# Mutating a nanobody against a multi-sensor hybrid histidine kinase

The target is a multi-sensor hybrid histidine kinase from Pseudomonadota.

Target sequence: MSDADLNLLPLIDDEVIVELRDVMEDGFAELINIFLQDLPVQIEQLQGAIAQGNADDLYRVAHKLKSGCGSIGAPRLTELVRRLEQAGRQKTLEGAVELLRQAETVAGETVAGLQAQLN

Starting nanobody, numbered sequentially along the chain: QVQLQESGGGLVQAGGSLRLSCAASGTISSNYTMGWYRQAPGKERELVAGINRFGITKYADSVKGRFTISRDNAKNTVYLQMNSLKPEDTAVYYCAVDDSVFLSDRDLWDYWGQGTQVTVSS

Predicted complex (target, then binder):
């Protein structure tokens, strides 16, 4: 999916949120807060892996973050993290700094969207 | 720093039942997932079932309706109730723990047990 196609993905998937509320019930807010607490640590880990040229760590951290993003209904962030995961798996880090910068921007927007779900 | 001890494996006839247990000890975060993988001879290891601390579960298609995963948070123990067992279920079953509430079906989980043999005879 190209950079132009990225903007076609919503920041928050409302259908995933509805389903997550139904399944989690009283635990919904706690799950969202766990994701929000983990996210800055995981982004810092991605940054460190890219700075050190550590493709294996990039792959491992991106994979875990991708799973979380998909589970809470953040498809635009999911796609960016998938590309970071692929860069780590293929050991092709040339574009990873730019992917991370895009992911950081989308992560900020996603955080705001998820925080609105807790009000 | 997490130790996993599986039990409950063994030999059973097709159509029978077994219940696997896995107790976790050591330093465990409050936000972990527990699960079971299995590996038959000559095959890749596959996720059988996983459960997070909120009770959200995932099952392999091949075991849905026959296997039930559950956990006892007070004992840090996960169980796999295996009913209607088939010879195809024969494998070494591994307990695994991941330091995340978000279930993943790749074998990148953080901690693994030594495995317990399940053999289902015809």

All structures here are computed rather than measured, so every effect on binding is a prediction.

## Phe102Tyr and Arg106Trp

With tyrosine in place of Phe102 and tryptophan in place of Arg106, both in the binder's CDR3 loop, the mutant ranks lower than the starting design. Phe102 originally nestles among the target's Leu31, Phe35, Gly68, Ser71 and Ile72, while Arg106 rests on target His63. That largely nonpolar pocket may not welcome a hydroxyl, but the mutant has no reliable pose to confirm it.

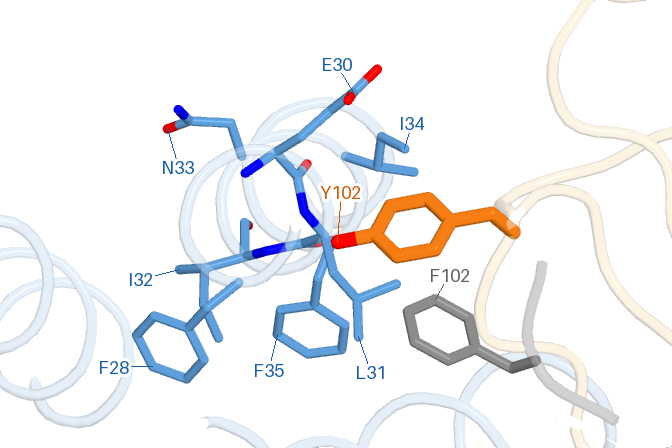
Tyrosine (orange) in place of Phe102 (gray), overlaid on the earlier pose, with target residues including Leu31, Ile34 and Phe35 in blue. These views use one predicted model apiece and draw its polar contacts as dashes; the discussion ignores those that don't recur across predictions.

## Arg106His and Asp110Trp

Histidine in place of Arg106 and tryptophan in place of Asp110, both in CDR3, are expected to hurt. Asp110 forms a salt bridge with target Lys64, which uncharged tryptophan cannot replace. The mutant's placement is uncertain, so the fate of the contact with target His63 is unknown, and the starting design remains the current lead.

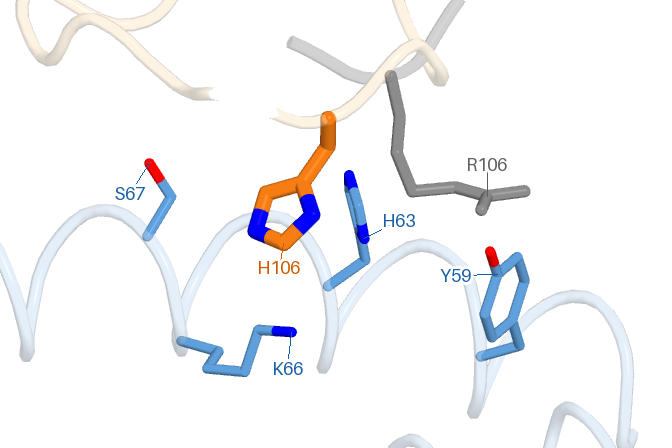
Histidine in place of Arg106, with target Tyr59, His63, Lys66 and Ser67.

## Arg53Lys and Leu108Thr

Lysine in place of Arg53 in CDR2, with threonine in place of Leu108 in CDR3, comes out ahead in the prediction. Lysine keeps the positive charge and the salt bridge to target Glu30. Threonine retains leucine's contacts with target Tyr59 and His63 and adds Arg60, so a smaller, polar side chain may suit this polar patch.

Elsewhere, binder Ile56 loses contact with target Val23. Either mutation could account for the gain, and both carry forward in the current lead.

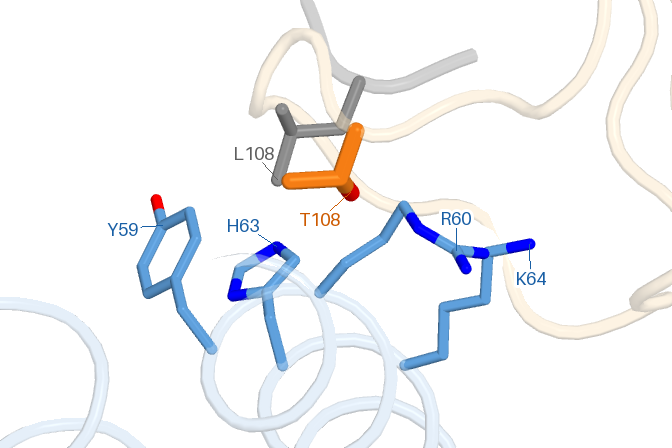
Threonine in place of Leu108, with target Tyr59, Arg60, His63 and Lys64.

## Ser100Asn and Ser104Asp

Asparagine in place of Ser100 and aspartate in place of Ser104 leave the ranking about the same. In CDR3, Asn100 reaches target Lys64, where serine had no stable contact. Asp104 gives up serine's hydrogen bond to target His63 and only grazes His63 and Ser67. A gain and a loss may cancel, and neither mutation is kept.

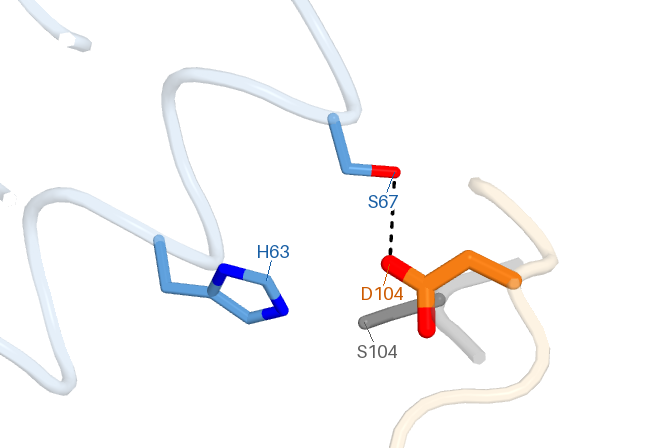
Aspartate in place of Ser104, with target His63 and Ser67.

## Ile56Leu and Asp107Leu

A mutant with leucine in place of both Ile56 in CDR2 and Asp107 in CDR3 ranks far lower. In the current lead, Ile56 lies against target Met24, and Asp107 has no lasting partner on the target. Leucine branches differently from isoleucine and might fit that methionine less well, though no dependable pose emerges to show this.

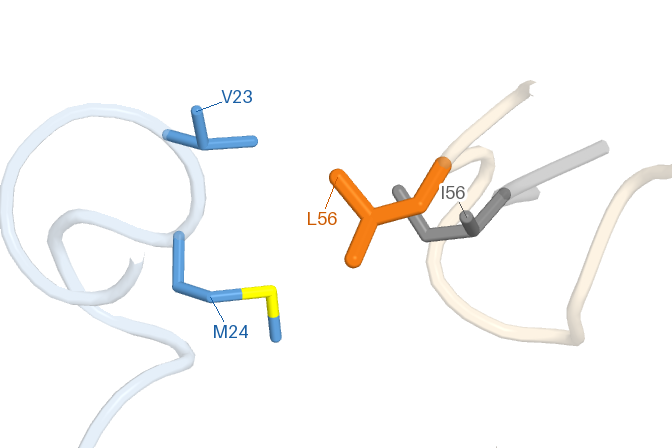
Leucine in place of Ile56, with target Val23 and Met24.

## Asp99Glu and Ser100Asn

Glutamate in place of Asp99 and asparagine in place of Ser100, neighbors in CDR3, come out roughly level with the current lead. Neither acid at position 99 engages the target consistently, and Asn100 just brushes target Lys64 and Ser67. Binder Phe102 picks up target Ser67, while binder Val101 loses target Ile34. The pair is set aside.

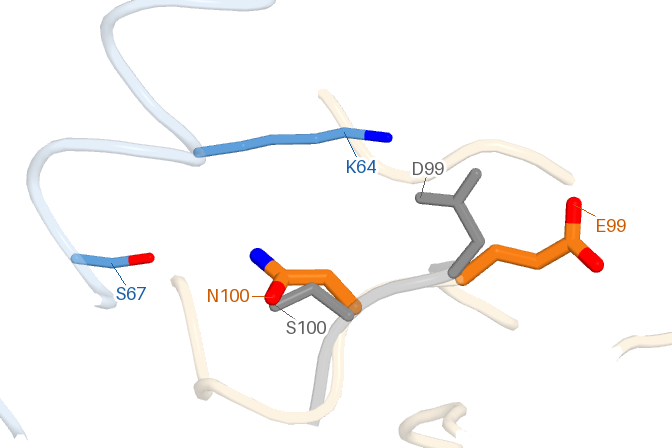
Glutamate in place of Asp99 and asparagine in place of Ser100, with target Lys64 and Ser67.

## Phe54Arg and Thr108Trp

With arginine in place of Phe54 and tryptophan in place of Thr108, the nanobody is predicted to bind far more weakly. Phe54, in CDR2, normally covers target Met24, Glu30, Leu31 and Ile34, a mostly greasy surface where burying a charge would be costly. Tryptophan may also crowd threonine's site beside target Tyr59, Arg60 and His63. Without a trustworthy pose, both explanations are inferences.

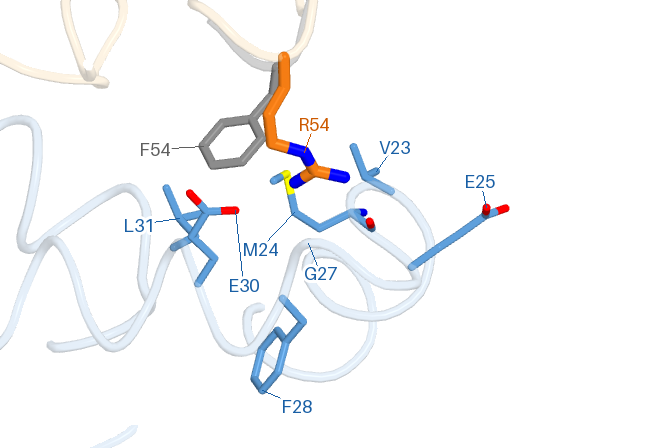
Arginine in place of Phe54, overlaid on the earlier pose, with target residues including Met24, Glu30 and Leu31.

## Lys53Tyr and Phe54Leu

Tyrosine in place of Lys53 and leucine in place of Phe54 are expected to hurt badly. The mutant cannot be placed with confidence, but CDR2 gives up both the charge that pairs with target Glu30 and the flat ring that spans target Met24, Leu31 and Ile34. Either loss could matter.

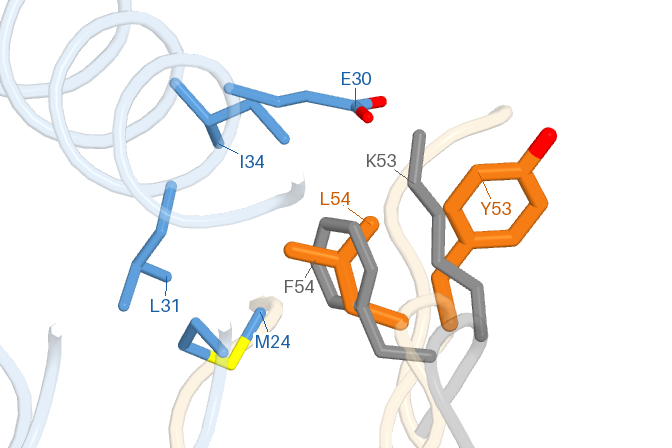
Tyrosine in place of Lys53 and leucine in place of Phe54, with target Met24, Glu30, Leu31 and Ile34.

## Phe54Arg and Thr108Ser

Arginine in place of Phe54, now with serine in place of Thr108, comes out far behind in the prediction and yields no clear pose. Serine lacks a methyl group that may help threonine sit against target Tyr59, Arg60 and His63. Still, Arg54 fares poorly with both a large and a small residue at 108, which casts suspicion on losing the ring's nonpolar contacts.

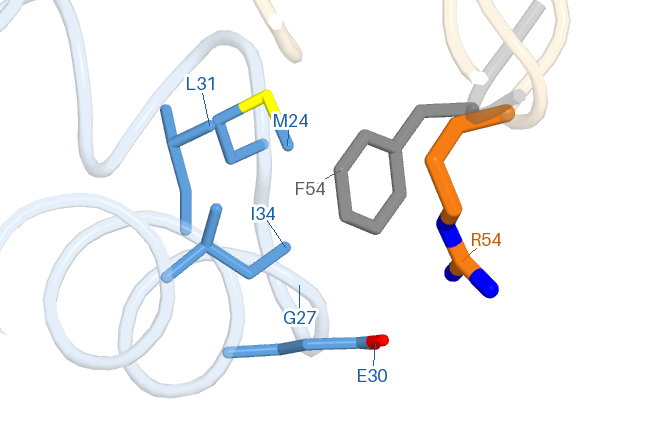
Arginine in place of Phe54, overlaid on the earlier pose, with target Met24, Gly27, Glu30, Leu31 and Ile34.

## Lys53Tyr and Phe54Tyr

The mutant with tyrosine in place of both Lys53 and Phe54 ranks much lower. Position 54 stays aromatic, but would bring a hydroxyl to the target's hydrophobic patch, and position 53 can no longer form a salt bridge with target Glu30. The new contacts are unresolved.

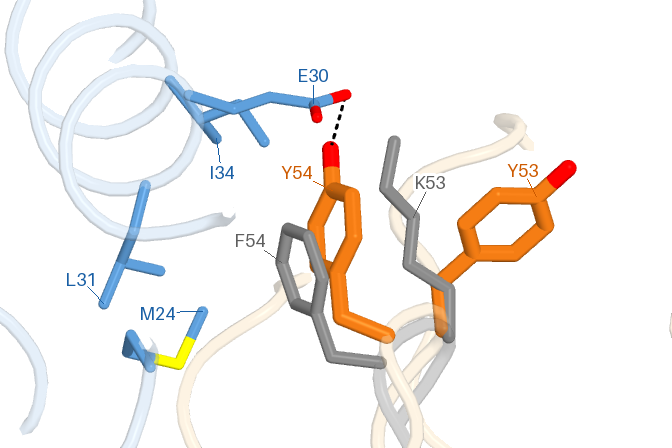
Tyrosines in place of Lys53 and Phe54, with target Met24, Glu30, Leu31 and Ile34.

## Lys53Leu and Asp98Tyr

Much weaker binding is predicted for leucine in place of Lys53 together with tyrosine in place of Asp98. These remove the binder's half of two salt bridges, from CDR2 to target Glu30 and from CDR3 to target Lys64. The charge pairs may help orient the nanobody, which here finds no convincing position.

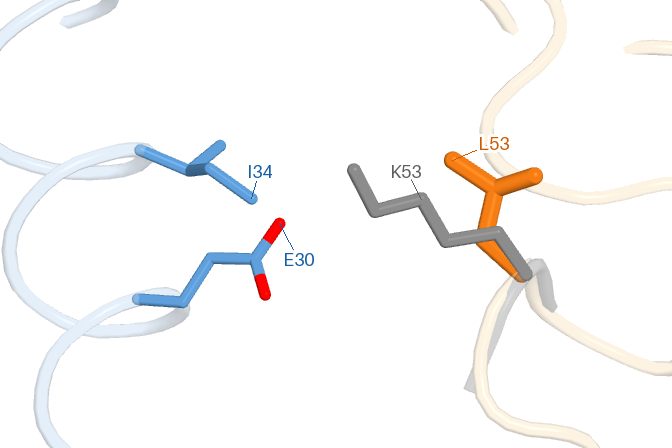
Leucine in place of Lys53, overlaid on the earlier pose, with target Glu30 and Ile34.

## Phe54Met and Asp99Val

Methionine in place of Phe54 and valine in place of Asp99 fall far behind in the prediction. Flexible methionine may be a poor substitute for a rigid ring against target Met24, Leu31 and Ile34. Asp99 has no regular target contact, though valine could reshape CDR3. The pose is too uncertain to test either idea.

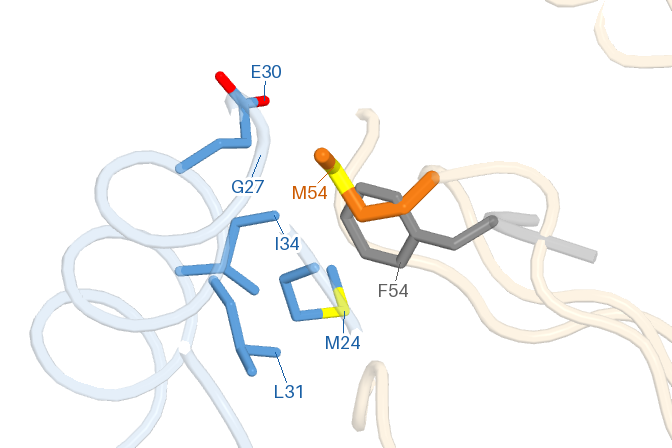
Methionine in place of Phe54, with target Met24, Gly27, Glu30, Leu31 and Ile34.

## Ser100Asn and Arg106Gly

With asparagine in place of Ser100 and glycine in place of Arg106, the mutant is predicted to bind more tightly. Arg106 hydrogen-bonds to target Tyr59 and leans on His63, but also sits near the target's positively charged Arg89. Glycine only skims target His63, and binder Ser104 loses its hydrogen bond to that residue. Asn100 adds faint contact with target Lys64 and Ser67.

Relief of charge repulsion, or a more pliable loop, may outweigh the lost contacts. Asn100 appears in two earlier neutral mutants, which points toward glycine without isolating it. Both mutations join the current lead.

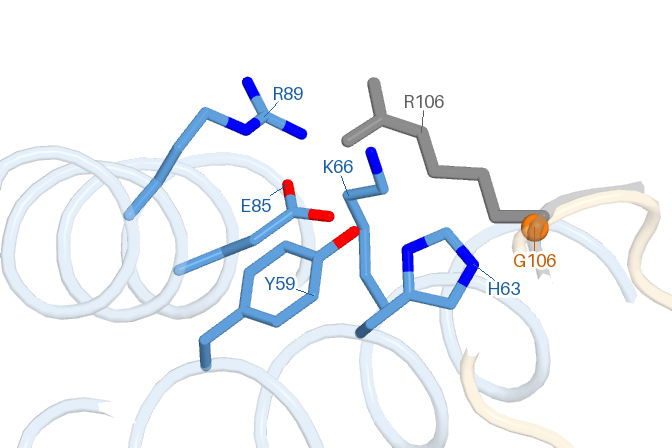
Glycine in place of Arg106, with target residues including Tyr59, His63 and Arg89.

## Trp109Gln and Asp110Tyr

Glutamine in place of Trp109 and tyrosine in place of Asp110 rank far below the current lead. There, Trp109 makes only glancing contact with target Arg60, while Asp110 forms salt bridges with target Arg60 and Lys64. Neither new CDR3 residue holds a target contact, and losing the acid beside this basic patch is the likelier cause.

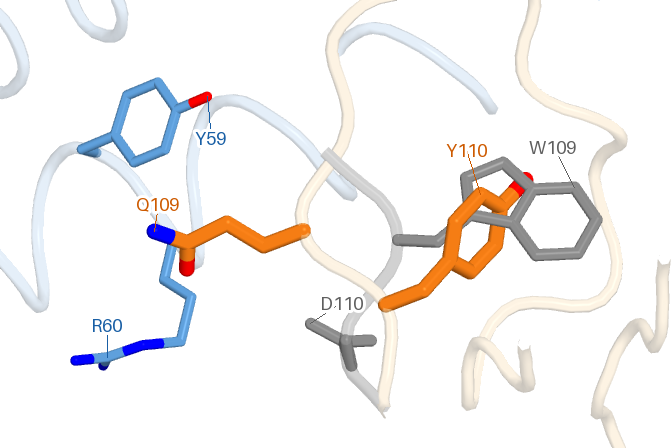
Glutamine in place of Trp109 and tyrosine in place of Asp110, with the old binder overlaid on the new pose beside target Tyr59 and Arg60.

## Gly106Phe and Thr108Ile

Phenylalanine in place of Gly106 and isoleucine in place of Thr108 are expected to hurt considerably. Phenylalanine makes fuller contact with target His63 than glycine does, and isoleucine keeps all of threonine's partners. Binder Asp110, however, loses its salt bridge to target Arg60. The added bulk may shift the loop, and extra contact alone evidently does not ensure a better ranking.

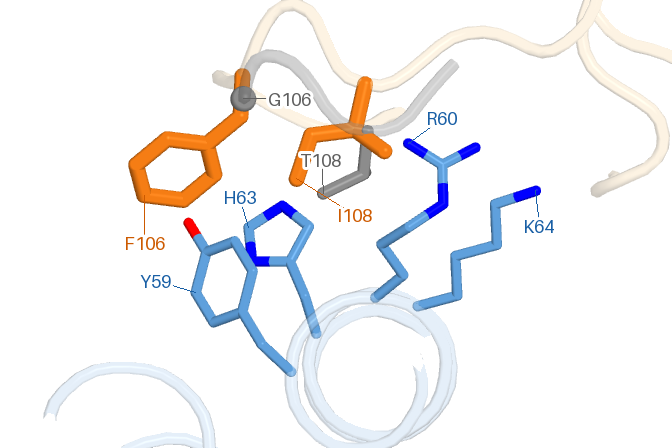
Phenylalanine in place of Gly106 and isoleucine in place of Thr108, with target Tyr59, Arg60, His63 and Lys64.

## Phe54Tyr and Gly106Arg

Tyrosine in place of Phe54, with arginine in place of Gly106, comes out far behind in the prediction. The hydroxyl may be unwelcome near target Met24, Leu31 and Ile34, and arginine could restore the repulsion with target Arg89. No reliable pose is available to check either effect.

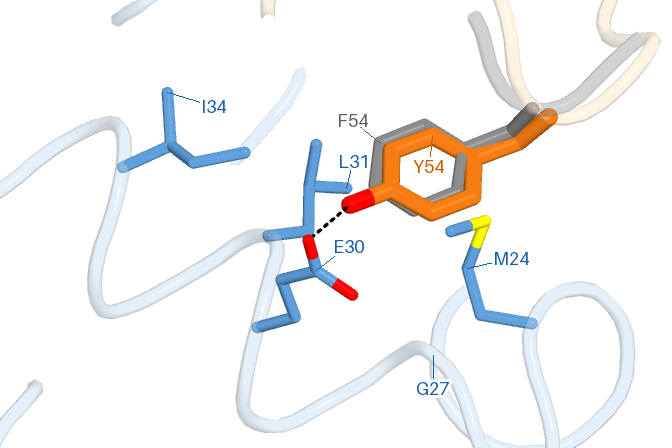
Tyrosine in place of Phe54, with target Met24, Gly27, Glu30, Leu31 and Ile34.

## Val101Gln and Thr108Ile

Glutamine in place of Val101 and isoleucine in place of Thr108 give a mutant that ranks much lower. Valine lies against target Leu31 and Ile34, whereas glutamine keeps the Ile34 contact and hydrogen-bonds to the Leu31 backbone. Isoleucine again meets target Tyr59, Arg60 and His63.

These contacts do not explain the drop. One possibility is mismatched chemistry, with a polar amide on a greasy surface and a greasy side chain on a polar one.

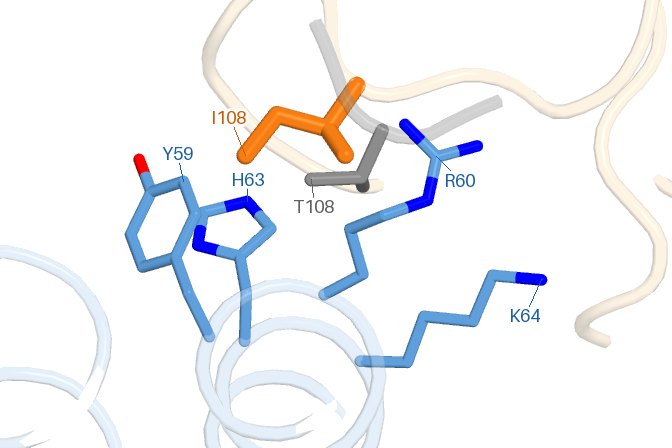
Isoleucine in place of Thr108, with target Tyr59, Arg60, His63 and Lys64.

## Ile28Leu and Asp107Leu

Leucine in place of both Ile28 in CDR1 and Asp107 in CDR3 is expected to help, and this mutant becomes the current lead. Neither leucine steadily touches the target; of the old residues, only Asp107 grazes it, at Tyr59. The backbone of binder Gly106 gains a hydrogen bond to target His63, while binder Asp110 loses its bridge to target Arg60.

The benefit therefore looks indirect, perhaps through loop shape, and the Arg60 bridge seems dispensable. The result also suggests that Leu56 is the problem in the earlier double-leucine mutant, although the backgrounds differ.

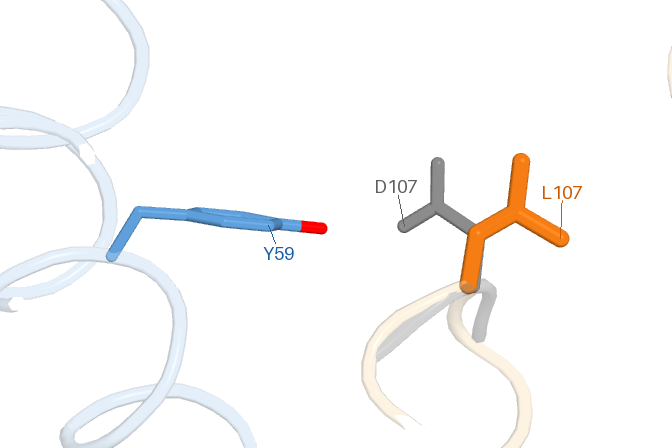
Leucine in place of Asp107, with target Tyr59.

## The final design and what the target wants

This last mutant is the best overall, carrying Leu28, Lys53, Asn100, Gly106, Leu107 and Thr108. It ranks far higher than the start, and its interface is predicted with moderate confidence.

Final sequence: QVQLQESGGGLVQAGGSLRLSCAASGTLSSNYTMGWYRQAPGKERELVAGINKFGITKYADSVKGRFTISRDNAKNTVYLQMNSLKPEDTAVYYCAVDDNVFLSDGLTWDYWGQGTQVTVSS

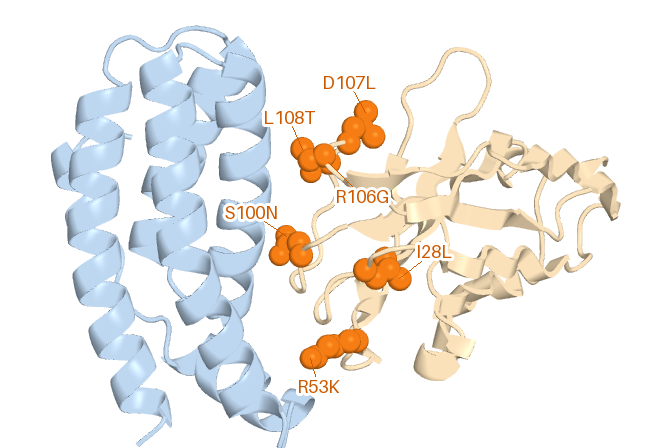
The final complex, with the target pale blue, the binder pale orange and the side chains that differ from the start as orange spheres.

The predictions favor a hydrophobic center flanked by complementary charges. Binder Phe54, Val101 and Phe102 cover the target's Met24, Leu31, Ile34, Phe35 and Ile72, supported by binder Asn31 and Ile56. Around them, the binder does best with a positive residue at 53 for target Glu30 and acids at 98 and 110 for target Lys64. Near target His63, small residues are favored: glycine at 106 offers a backbone hydrogen bond, and threonine at 108 supplies compact, polar packing.

The same predictions argue against replacing either phenylalanine, making position 101 polar, removing the paired charges, or adding bulk at 106 and 108. Because every mutant carries two mutations, these preferences remain inferences, best supported where the pattern repeats, as it does at Phe54.